Student: Which surface does this minibinder cover on its target, a phage head morphogenesis domain-containing protein from Bacteroidales?

Target: MNKRHYEHTLPNIRGSLSNTYKVLRDIFYRTFDVKTEIDEDLFLATVRTFGRAAEEGFGQSDNDRLEEVFLEQIRDNLDVFSAFRTHRMQNDIASQLLDEKGKLKPFSRFQEDVQAIIGTYNTAWLETEYDTAVLRARQAADWKLFDRDADILPNLRWLPTTSAEPDPVHAQFWGIDLTLPKGHGFWKSHRPGDRWNCKCSLEQTDDKPTPGYDVPLSDYRPSPGLDNNPEEDGKLFSDTHPYIAHAYPSAEKTVRDFMERRKK

Starting binder: NETEEKDLEKVEKIDEALDEIEDTVKNFTKEEIREFKKSEEGKKHFKKLMKLIASLEDPSLFFLILYLVIQDLFMIFFGR

Predicted starting complex, target first:
Amino acid sequence: MNKRHYEHTLPNIRGSLSNTYKVLRDIFYRTFDVKTEIDEDLFLATVRTFGRAAEEGFGQSDNDRLEEVFLEQIRDNLDVFSAFRTHRMQNDIASQLLDEKGKLKPFSRFQEDVQAIIGTYNTAWLETEYDTAVLRARQAADWKLFDRDADILPNLRWLPTTSAEPDPVHAQFWGIDLTLPKGHGFWKSHRPGDRWNCKCSLEQTDDKPTPGYDVPLSDYRPSPGLDNNPEEDGKLFSDTHPYIAHAYPSAEKTVRDFMERRKK
Amino acid sequence: NETEEKDLEKVEKIDEALDEIEDTVKNFTKEEIREFKKSEEGKKHFKKLMKLIASLEDPSLFFLILYLVIQDLFMIFFGR
């Protein structure tokens, strides 16, 4: 029996190393203004990477019927998030232009000093942000799927993390098999994926809900940038994320202008 | 400035070599990727890439590019 053939070509996610080197030169020689410009190649590499994360996360869900409006909201959110991230990376790089005496570093010294910044954005932060985007995309797709059988499986159970290093904040929930109706107010501010590197999940059940007196009275808050429900507002990353909430002064205008220029 | 321009040309060739790898494997399964890495074709690609990186004259650029290439290969091969 032939399996259904899907002609699905994954987009290339690799950015340009030569462009990265050119951007470092242009920042150093002041032919690129980090405050008012966003480098399109750096931006595109970032948005492609998070777009792939969203696709991977959606593919992990059994939900094969995501609405195009929702998918477009996610893409728009990832564009904006990626633009703010790129703007911040550029300005963090520019912060290394001057030495402690306020004099311009030699280019070779500047290049050495920004290596850790570039590495952070390209390895540690990207890996964490990628994995979290995957889980949040999956969770959002699952949430929408759960509406199909809610009349017979009305409750959701918090399943244990698959992480080798469990988050003790979330462990208080899966440690008691926390089970609540899908409409419970708890879910507005507590879900798998509301903290970085979460590997938890939810399952539908008709098992009885956890009694109200056994529900943990949480004093934790979701991580900044993860404090929303993506199926409700179409945002994998919210405006409380430090790339947005603690952006450099001109970032909001620069991102807005950049996004408007990209619309054709 | 001449060293910067020569090294930029070499980085452009590194980009081309990485693009060739990405285009070759982007629709591979994990098992196909494992076979590619062991194959004579895969080894040819990696040798070319390492020779280009080794030809960079600026040491700070060499380490930056080497680090970024390792990251790019990780993403190309694991779909992240």
């Amino acid at each position: 029996m032939n399996k259904r053939h899907y002609e699905h070509t994954l987009p290339n996610i690799r950015g340009s190393l030569s462009n990265t080197y050119k951007v470092l030169r242009d920042i150093f020689y002041r032919t690129f203004d980090v405050k008012t410009e966003i480098d399109e190649d750096l931006f595109l590499a970032t948005v492609r990477t998070f777009g792939r994360a969203a696709e991977e996360g959606f593919g992990q869900s059994d939900n094969d019927r995501l609405e195009e409006v929702f998918l477009e909201q996610i893409r728009d959110n990832l564009d904006v998030f990626s633009a703010f991230r790129t703007h911040r990376m550029q300005n963090d790089i520019a912060s290394q232009l001057l030495d402690e005496k306020g004099k311009l570093k030699p280019f070779s010294r500047f290049q050495e000093d920004v290596q850790a910044i570039i590495g952070t954005y390209n390895t540690a932060w990207l890996e964490t942000e990628y994995d979290t985007a995957v889980l949040r995309a999956r969770q959002a797709a699952d949430w929408k799927l759960f509406d199909r059988d809610a009349d017979i499986l009305p409750n959701l159970r918090w399943l244990p993390t698959t992480s080798a290093e469990p988050d003790p904040v979330h462990a208080q929930f899966w440690g008691i098999d926390l089970t609540l109706p899908k409409g419970h107010g708890f879910w507005k501010s507590h879900r798998p994926g509301d903290r970085w590197n979460c590997k938890c999940s939810l399952e539908q059940t008709d098992d009885k809900p956890t009694p109200g007196y056994d529900v943990p009275l949480s004093d934790y808050r979701p991580s900044p940038g993860l404090d929303n429900n993506p199926e409700e507002d179409g945002k994998l990353f919210s405006d409380t994320h430090p790339y947005i909430a603690h952006a450099y002064p001109s970032a909001e205008k620069t991102v807005r202008d950049f996004m408007e220029r990209r619309k054709k | 400035n001449e060293t910067e321009e020569k090294d930029l040309e070499k980085v452009e060739k590194i980009d081309e070599a990485l693009d060739e790898i990405e285009d070759t494997v982007k629709n591979f399964t994990k098992e196909e990727i494992r076979e590619f890495k062991k194959s004579e074709e895969g080894k040819k690609h990696f040798k070319k890439l390492m020779k280009l990186i080794a030809s960079l004259e600026d040491p700070s650029l060499f380490f930056l590019i080497l680090y970024l290439v390792i990251q790019d290969l990780f993403m190309i091969f694991f779909g992240r």

Tutor: It covers a loop near the target's N-terminus and the neighbouring helices, mainly using its own first and fourth helices. All structures and binding outcomes here are computed predictions, not measurements.

Student: Taking that binder as the parent, what happens with threonine in place of Glu12, histidine in place of Asn27, glutamate in place of Ser60 and tyrosine in place of Arg80?

Tutor: Glu12 and Arg80 form salt bridges with target Lys22 and Asp131, Ser60 hydrogen-bonds to target Gln111, and Asn27 grazes the loop. The modelled interaction gets much weaker, with no reliable placement. Lost polar contacts may contribute.

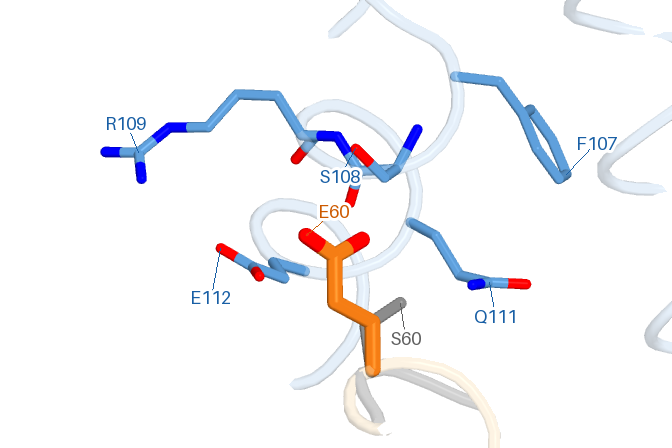
Glutamate (orange) in place of Ser60 (gray), overlaid on the parent's pose near target Gln111 and Glu112 (blue). These views use one predicted model apiece and draw its polar contacts as dashes; only those that persist from model to model count as bonds in the text.

Student: And leucine in place of Ile14, with lysine in place of Leu68?

Tutor: Ile14 brushes target Leu17, while Leu68 rests against target Leu17 and Ile118. This mutant is predicted to bind far more weakly and has no dependable pose. Burying a charge in that hydrophobic patch is probably costly.

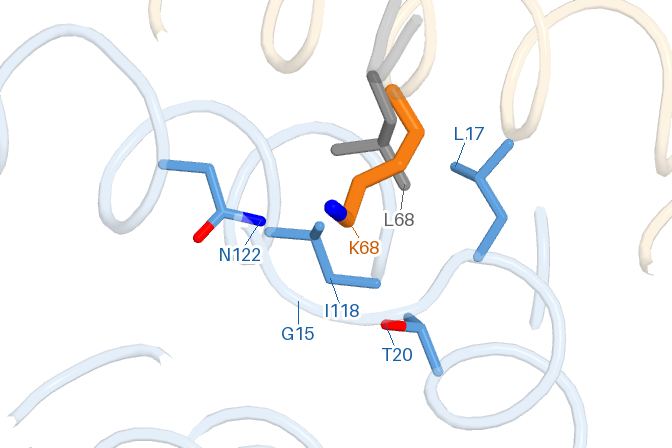
Lysine in place of Leu68, near target Leu17 and Ile118.

Student: What about isoleucine in place of Val11?

Tutor: Val11, in the first helix, lies against target Leu17 and Ser18. The modelled interaction gets stronger, making this mutant the parent. Isoleucine keeps both contacts and reaches target Tyr21, apparently outweighing the loss of binder Glu12's salt bridge.

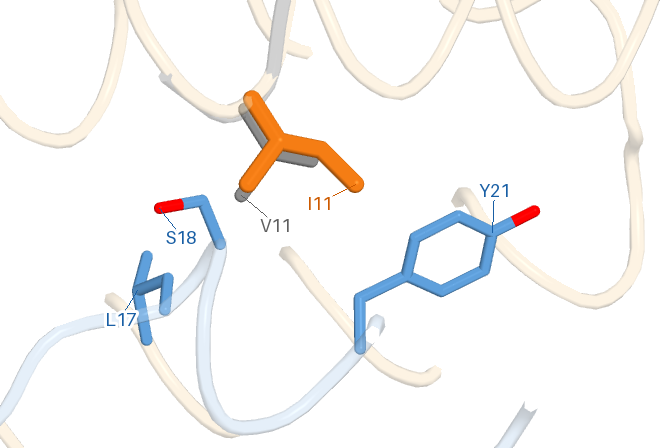
Isoleucine in place of Val11, near target Leu17, Ser18 and Tyr21.

Student: Arginine in place of Glu22, glutamate in place of Asp58, tyrosine in place of Phe63 and valine in place of Phe78?

Tutor: Glu22 hydrogen-bonds to the target's Ile13 backbone and Asp58 to its Gln111; both phenylalanines are peripheral. Predicted binding weakens. Both bonds disappear, and the new arginine approaches target Arg14, which loses its bridge to binder Asp15. Charge repulsion is a plausible cause.

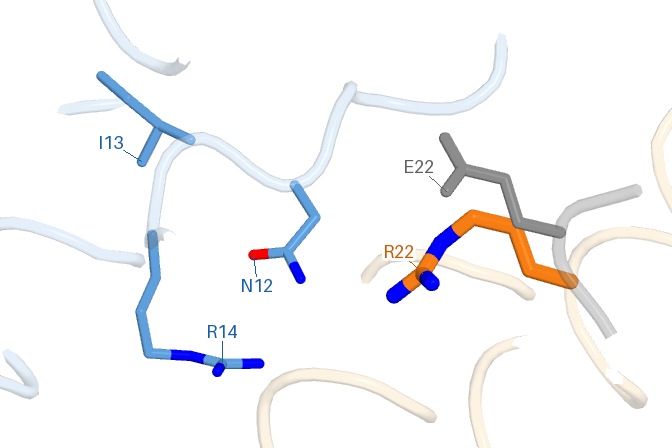
Arginine in place of Glu22, near target Asn12 and Arg14.

Student: Suppose we have aspartate in place of Glu4, valine in place of Ile14, methionine in place of Leu61 and leucine in place of Ile76.

Tutor: Glu4 meets target Arg25 and Phe107, Leu61 meets target Tyr21, and the isoleucines make little contact. The modelled interaction becomes much weaker. The Arg25 bridge and Tyr21 contact survive, but the binder shifts, losing hydrogen bonds from its Glu22, Asp23 and Ser60. Even conservative mutations can evidently disturb the fit together.

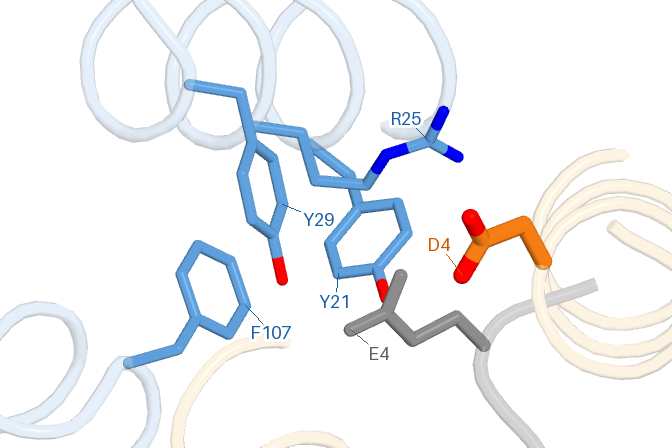
Aspartate in place of Glu4, near target Arg25 and Phe107.

Student: How about leucine in place of Asp58 and valine in place of Phe78?

Tutor: Asp58 bonds to target Gln111 from a binder loop; Phe78 skims target Asp131. Predicted binding is far weaker, with no clear pose. Leucine's side chain cannot hydrogen-bond, which may matter, though neither mutation is isolated.

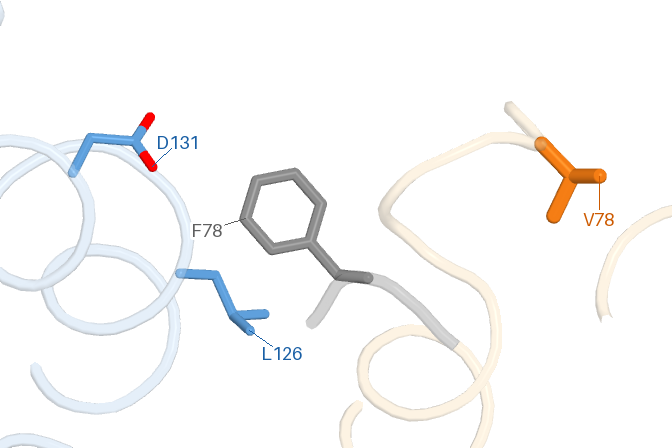
Valine in place of Phe78, overlaid on the parent's pose near target Leu126 and Asp131.

Student: Valine in place of Glu4, lysine in place of Asp19, histidine in place of Phe28 and valine in place of Phe74?

Tutor: Glu4 and Asp19 pair with target Arg25 and Arg14; the phenylalanines have no lasting contact. The modelled interaction weakens greatly. Val4 still touches Arg25, but both bridges vanish, and the binder shifts, separating its Asp15 from Arg14. Those arginines seem to need acidic partners.

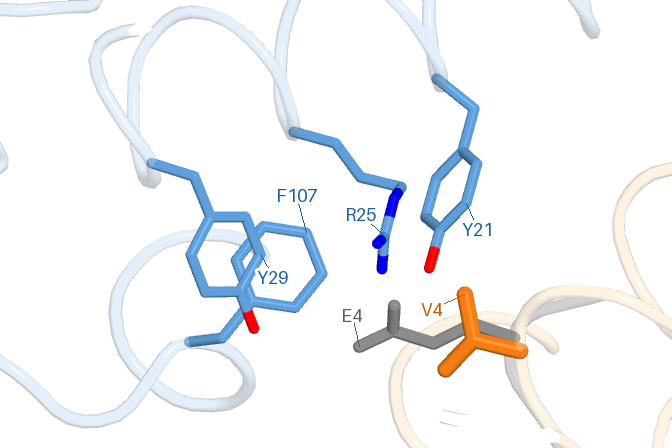
Valine in place of Glu4, near target Arg25 and Phe107.

Student: What of tyrosine in place of Glu22, glutamate in place of Lys51, lysine in place of Phe63 and methionine in place of Leu64?

Tutor: Glu22 contacts target Asn12 and Ile13. Leu64 leans on target Gln115, Phe63 grazes it, and Lys51 has no regular partner. The modelled interaction strengthens, and all four mutations enter the parent. In a shifted pose, Tyr22 covers target Pro11 through Ile13 and bonds to the backbone, while Met64 reaches target Leu24 and Gln111. Either could explain the gain.

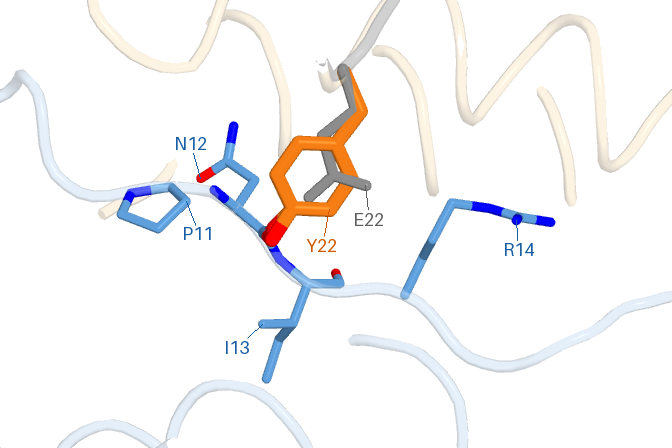
Tyrosine in place of Glu22 near target Pro11 and Asn12, with the old binder overlaid on the new pose.

Student: And methionine in place of Asp58, with phenylalanine in place of Leu61?

Tutor: Asp58 now only brushes target Gln111, and Leu61 sits against target Tyr21. The prediction is a much weaker interaction, without a trustworthy placement. Larger side chains may crowd this corner.

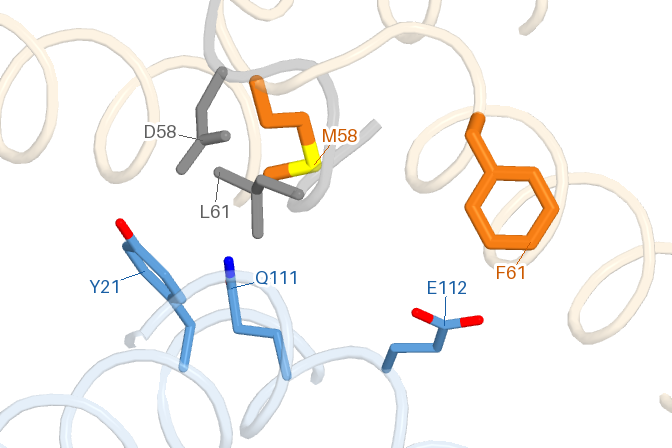
Phenylalanine in place of Leu61 and methionine in place of Asp58, overlaid on the parent's pose near target Tyr21 and Gln111.

Student: What does glutamine in place of Asp72 do?

Tutor: Asp72 bridges from the fourth helix to target Arg14. The modelled interaction gets far weaker. The binder sits differently, with glutamine touching target Ile13 and bonding to the Pro11 backbone. This single mutation suggests that the charge pair anchors the pose.

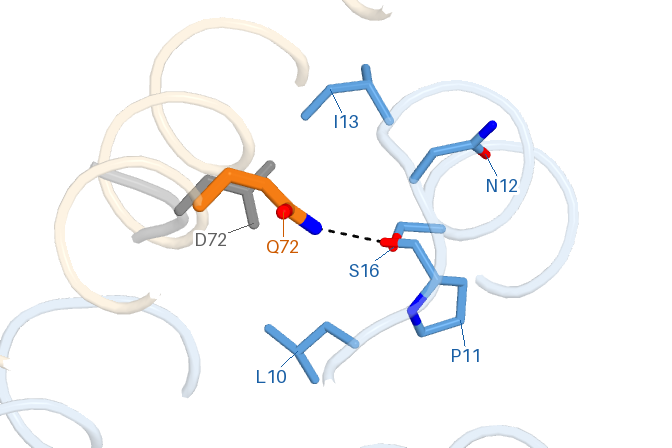
Glutamine in place of Asp72 near target Pro11 and Ile13, with the old binder overlaid on the new pose.

Student: Glycine in place of Ser60 and alanine in place of Leu61?

Tutor: Ser60 contacts target Ser108 and Gln111, and Leu61 target Tyr21. Predicted binding grows stronger, so this mutant becomes the parent. The Gly60 backbone and binder Asp58 now hydrogen-bond to Ser108, while Ala61 hardly reaches Tyr21. Smaller residues may let this end of the helix settle closer, though their effects cannot be separated.

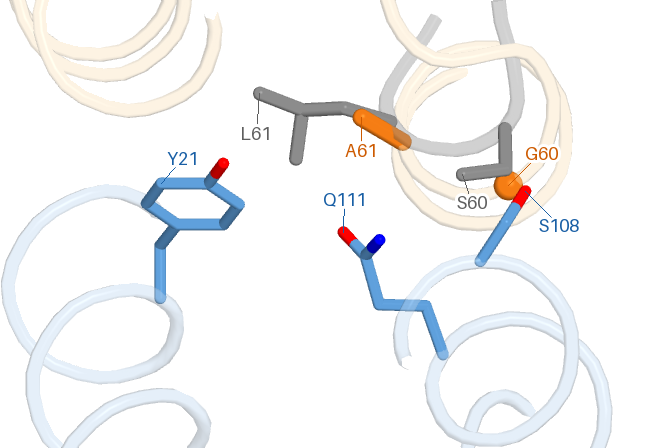
Glycine in place of Ser60 and alanine in place of Leu61, near target Tyr21, Ser108 and Gln111.

Student: How do leucine in place of Asp7 and aspartate in place of Glu12 fare?

Tutor: Asp7 lightly touches target Tyr21, and Glu12 target Ser18 and Lys22. The modelled interaction is much weaker. Leu7 meets Tyr21 and Asp12 bonds to Ser18, but binder Glu4 loses target Tyr29 and Phe107, perhaps costing more than those gains supply.

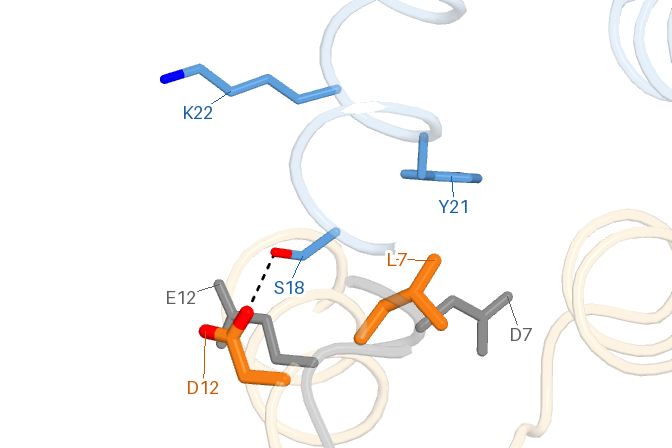
Aspartate in place of Glu12 and leucine in place of Asp7, near target Ser18 and Tyr21.

Student: Lysine in place of Glu5, with glutamate in place of Asp19?

Tutor: Glu5 pairs with target Arg25, and Asp19 with target Arg14 and Asn12. The modelled interaction gets weaker. Neither replacement holds a contact, and binder Asp15 loses Arg14. Retaining the charge at position 19 apparently does not ensure the right geometry.

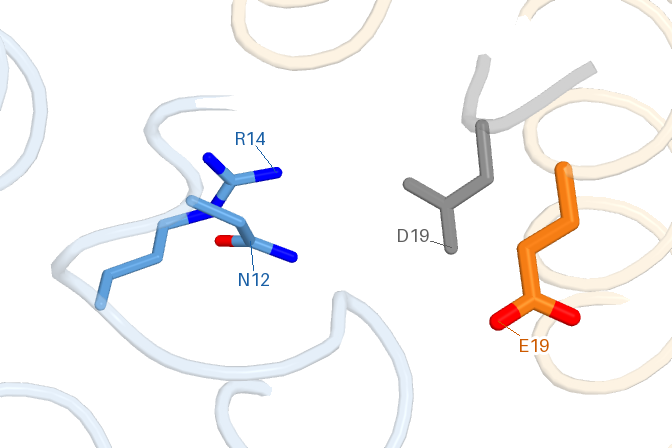
Glutamate in place of Asp19, near target Asn12 and Arg14.

Student: Consider histidine in place of Asp7, glutamate in place of both Ile14 and Tyr67, and leucine in place of Asp72.

Tutor: Asp7 and Ile14 graze the target, Tyr67 covers its Gln115 and Ala116, and Asp72 holds its Arg14 and Thr123. Predicted binding weakens sharply, leaving the pose uncertain. Losing Asp72 could suffice, judging by the glutamine mutant.

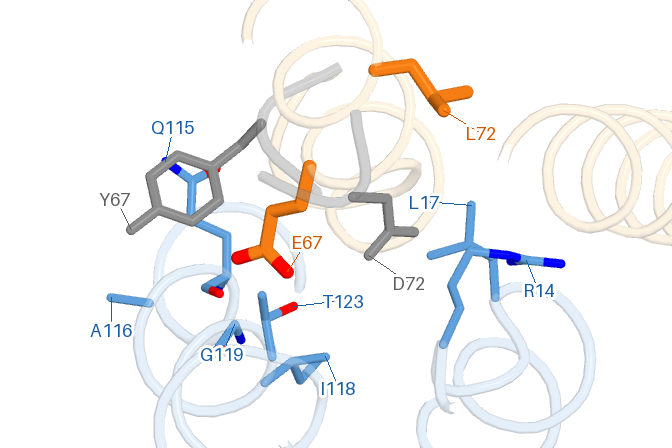
Glutamate in place of Tyr67 and leucine in place of Asp72, overlaid on the parent's pose near target Arg14 and Gln115.

Student: And glutamate in place of Asp15?

Tutor: Asp15 bridges to target Arg14 and hydrogen-bonds to target Ser16, Ser18 and the backbone of Leu17 and Ser18. The modelled interaction becomes far weaker. Glutamate keeps only contacts with Leu17 and Ser18, and the binder shifts. One extra methylene probably pushes the carboxylate out of that network.

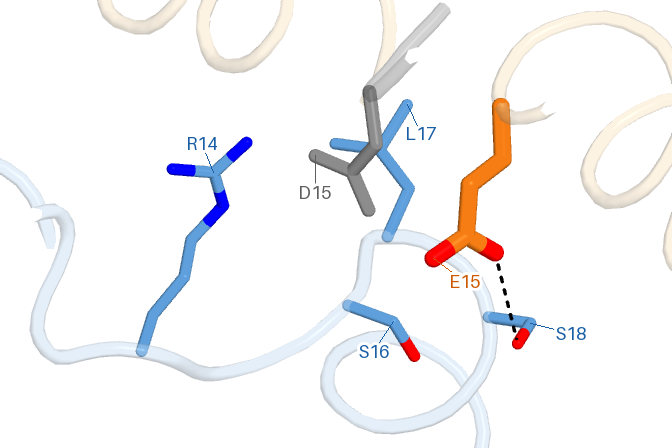
Glutamate in place of Asp15, near target Arg14, Ser16, Leu17 and Ser18.

Student: Histidine in place of Leu8, glutamate in place of both Tyr22 and Gln71, and proline in place of Asp58?

Tutor: Leu8 nestles among target Ser18, Tyr21 and Lys22. Tyr22 follows the target's loop, Gln71 touches its Gly119, and Asp58 bonds to its Ser108 and Gln111. Much weaker binding is predicted, with no settled pose. Too many contacts are altered to assign a cause.

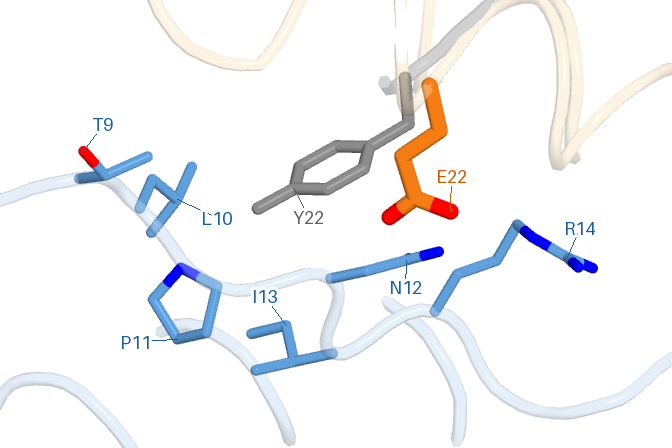
Glutamate in place of Tyr22, overlaid on the parent's pose near target Leu10, Pro11 and Asn12.

Student: Which design is best overall?

Tutor: The parent carrying Ile11, Tyr22, Glu51, Gly60, Ala61, Lys63 and Met64, whose modelled interaction is far stronger than the starting binder's: NETEEKDLEKIEKIDEALDEIYDTVKNFTKEEIREFKKSEEGKKHFKKLMELIASLEDPGAFKMILYLVIQDLFMIFFGR

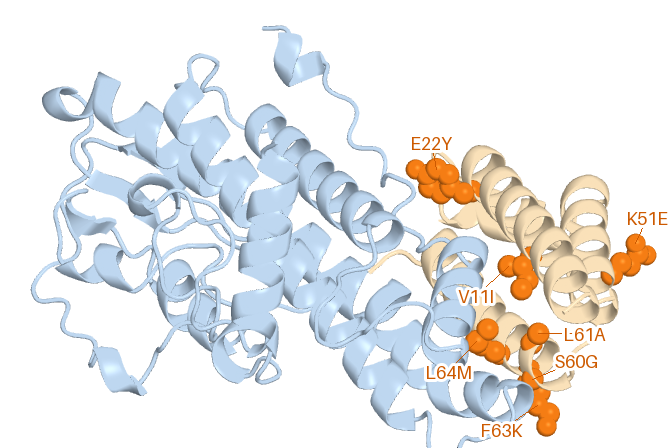
The final complex, with the target pale blue, the binder pale orange and mutated side chains as orange spheres.

Student: So what does this target want from a binder?

Tutor: The predictions favor aspartates around target Arg14, most clearly at binder positions 15 and 72 and probably at 19, plus isoleucine at 11 against target Leu17 and Tyr21. Combined mutants suggest acids at binder positions 4 and 5 facing target Arg25, hydrophobic residues at 8, 64 and 68, tyrosine at 22, and small residues at 60 and 61 beside Asp58. They argue against lengthening binder Asp15 or neutralizing Asp72 and, less directly, against positive charge near target Arg14 or a buried charge beside target Leu17 and Ile118.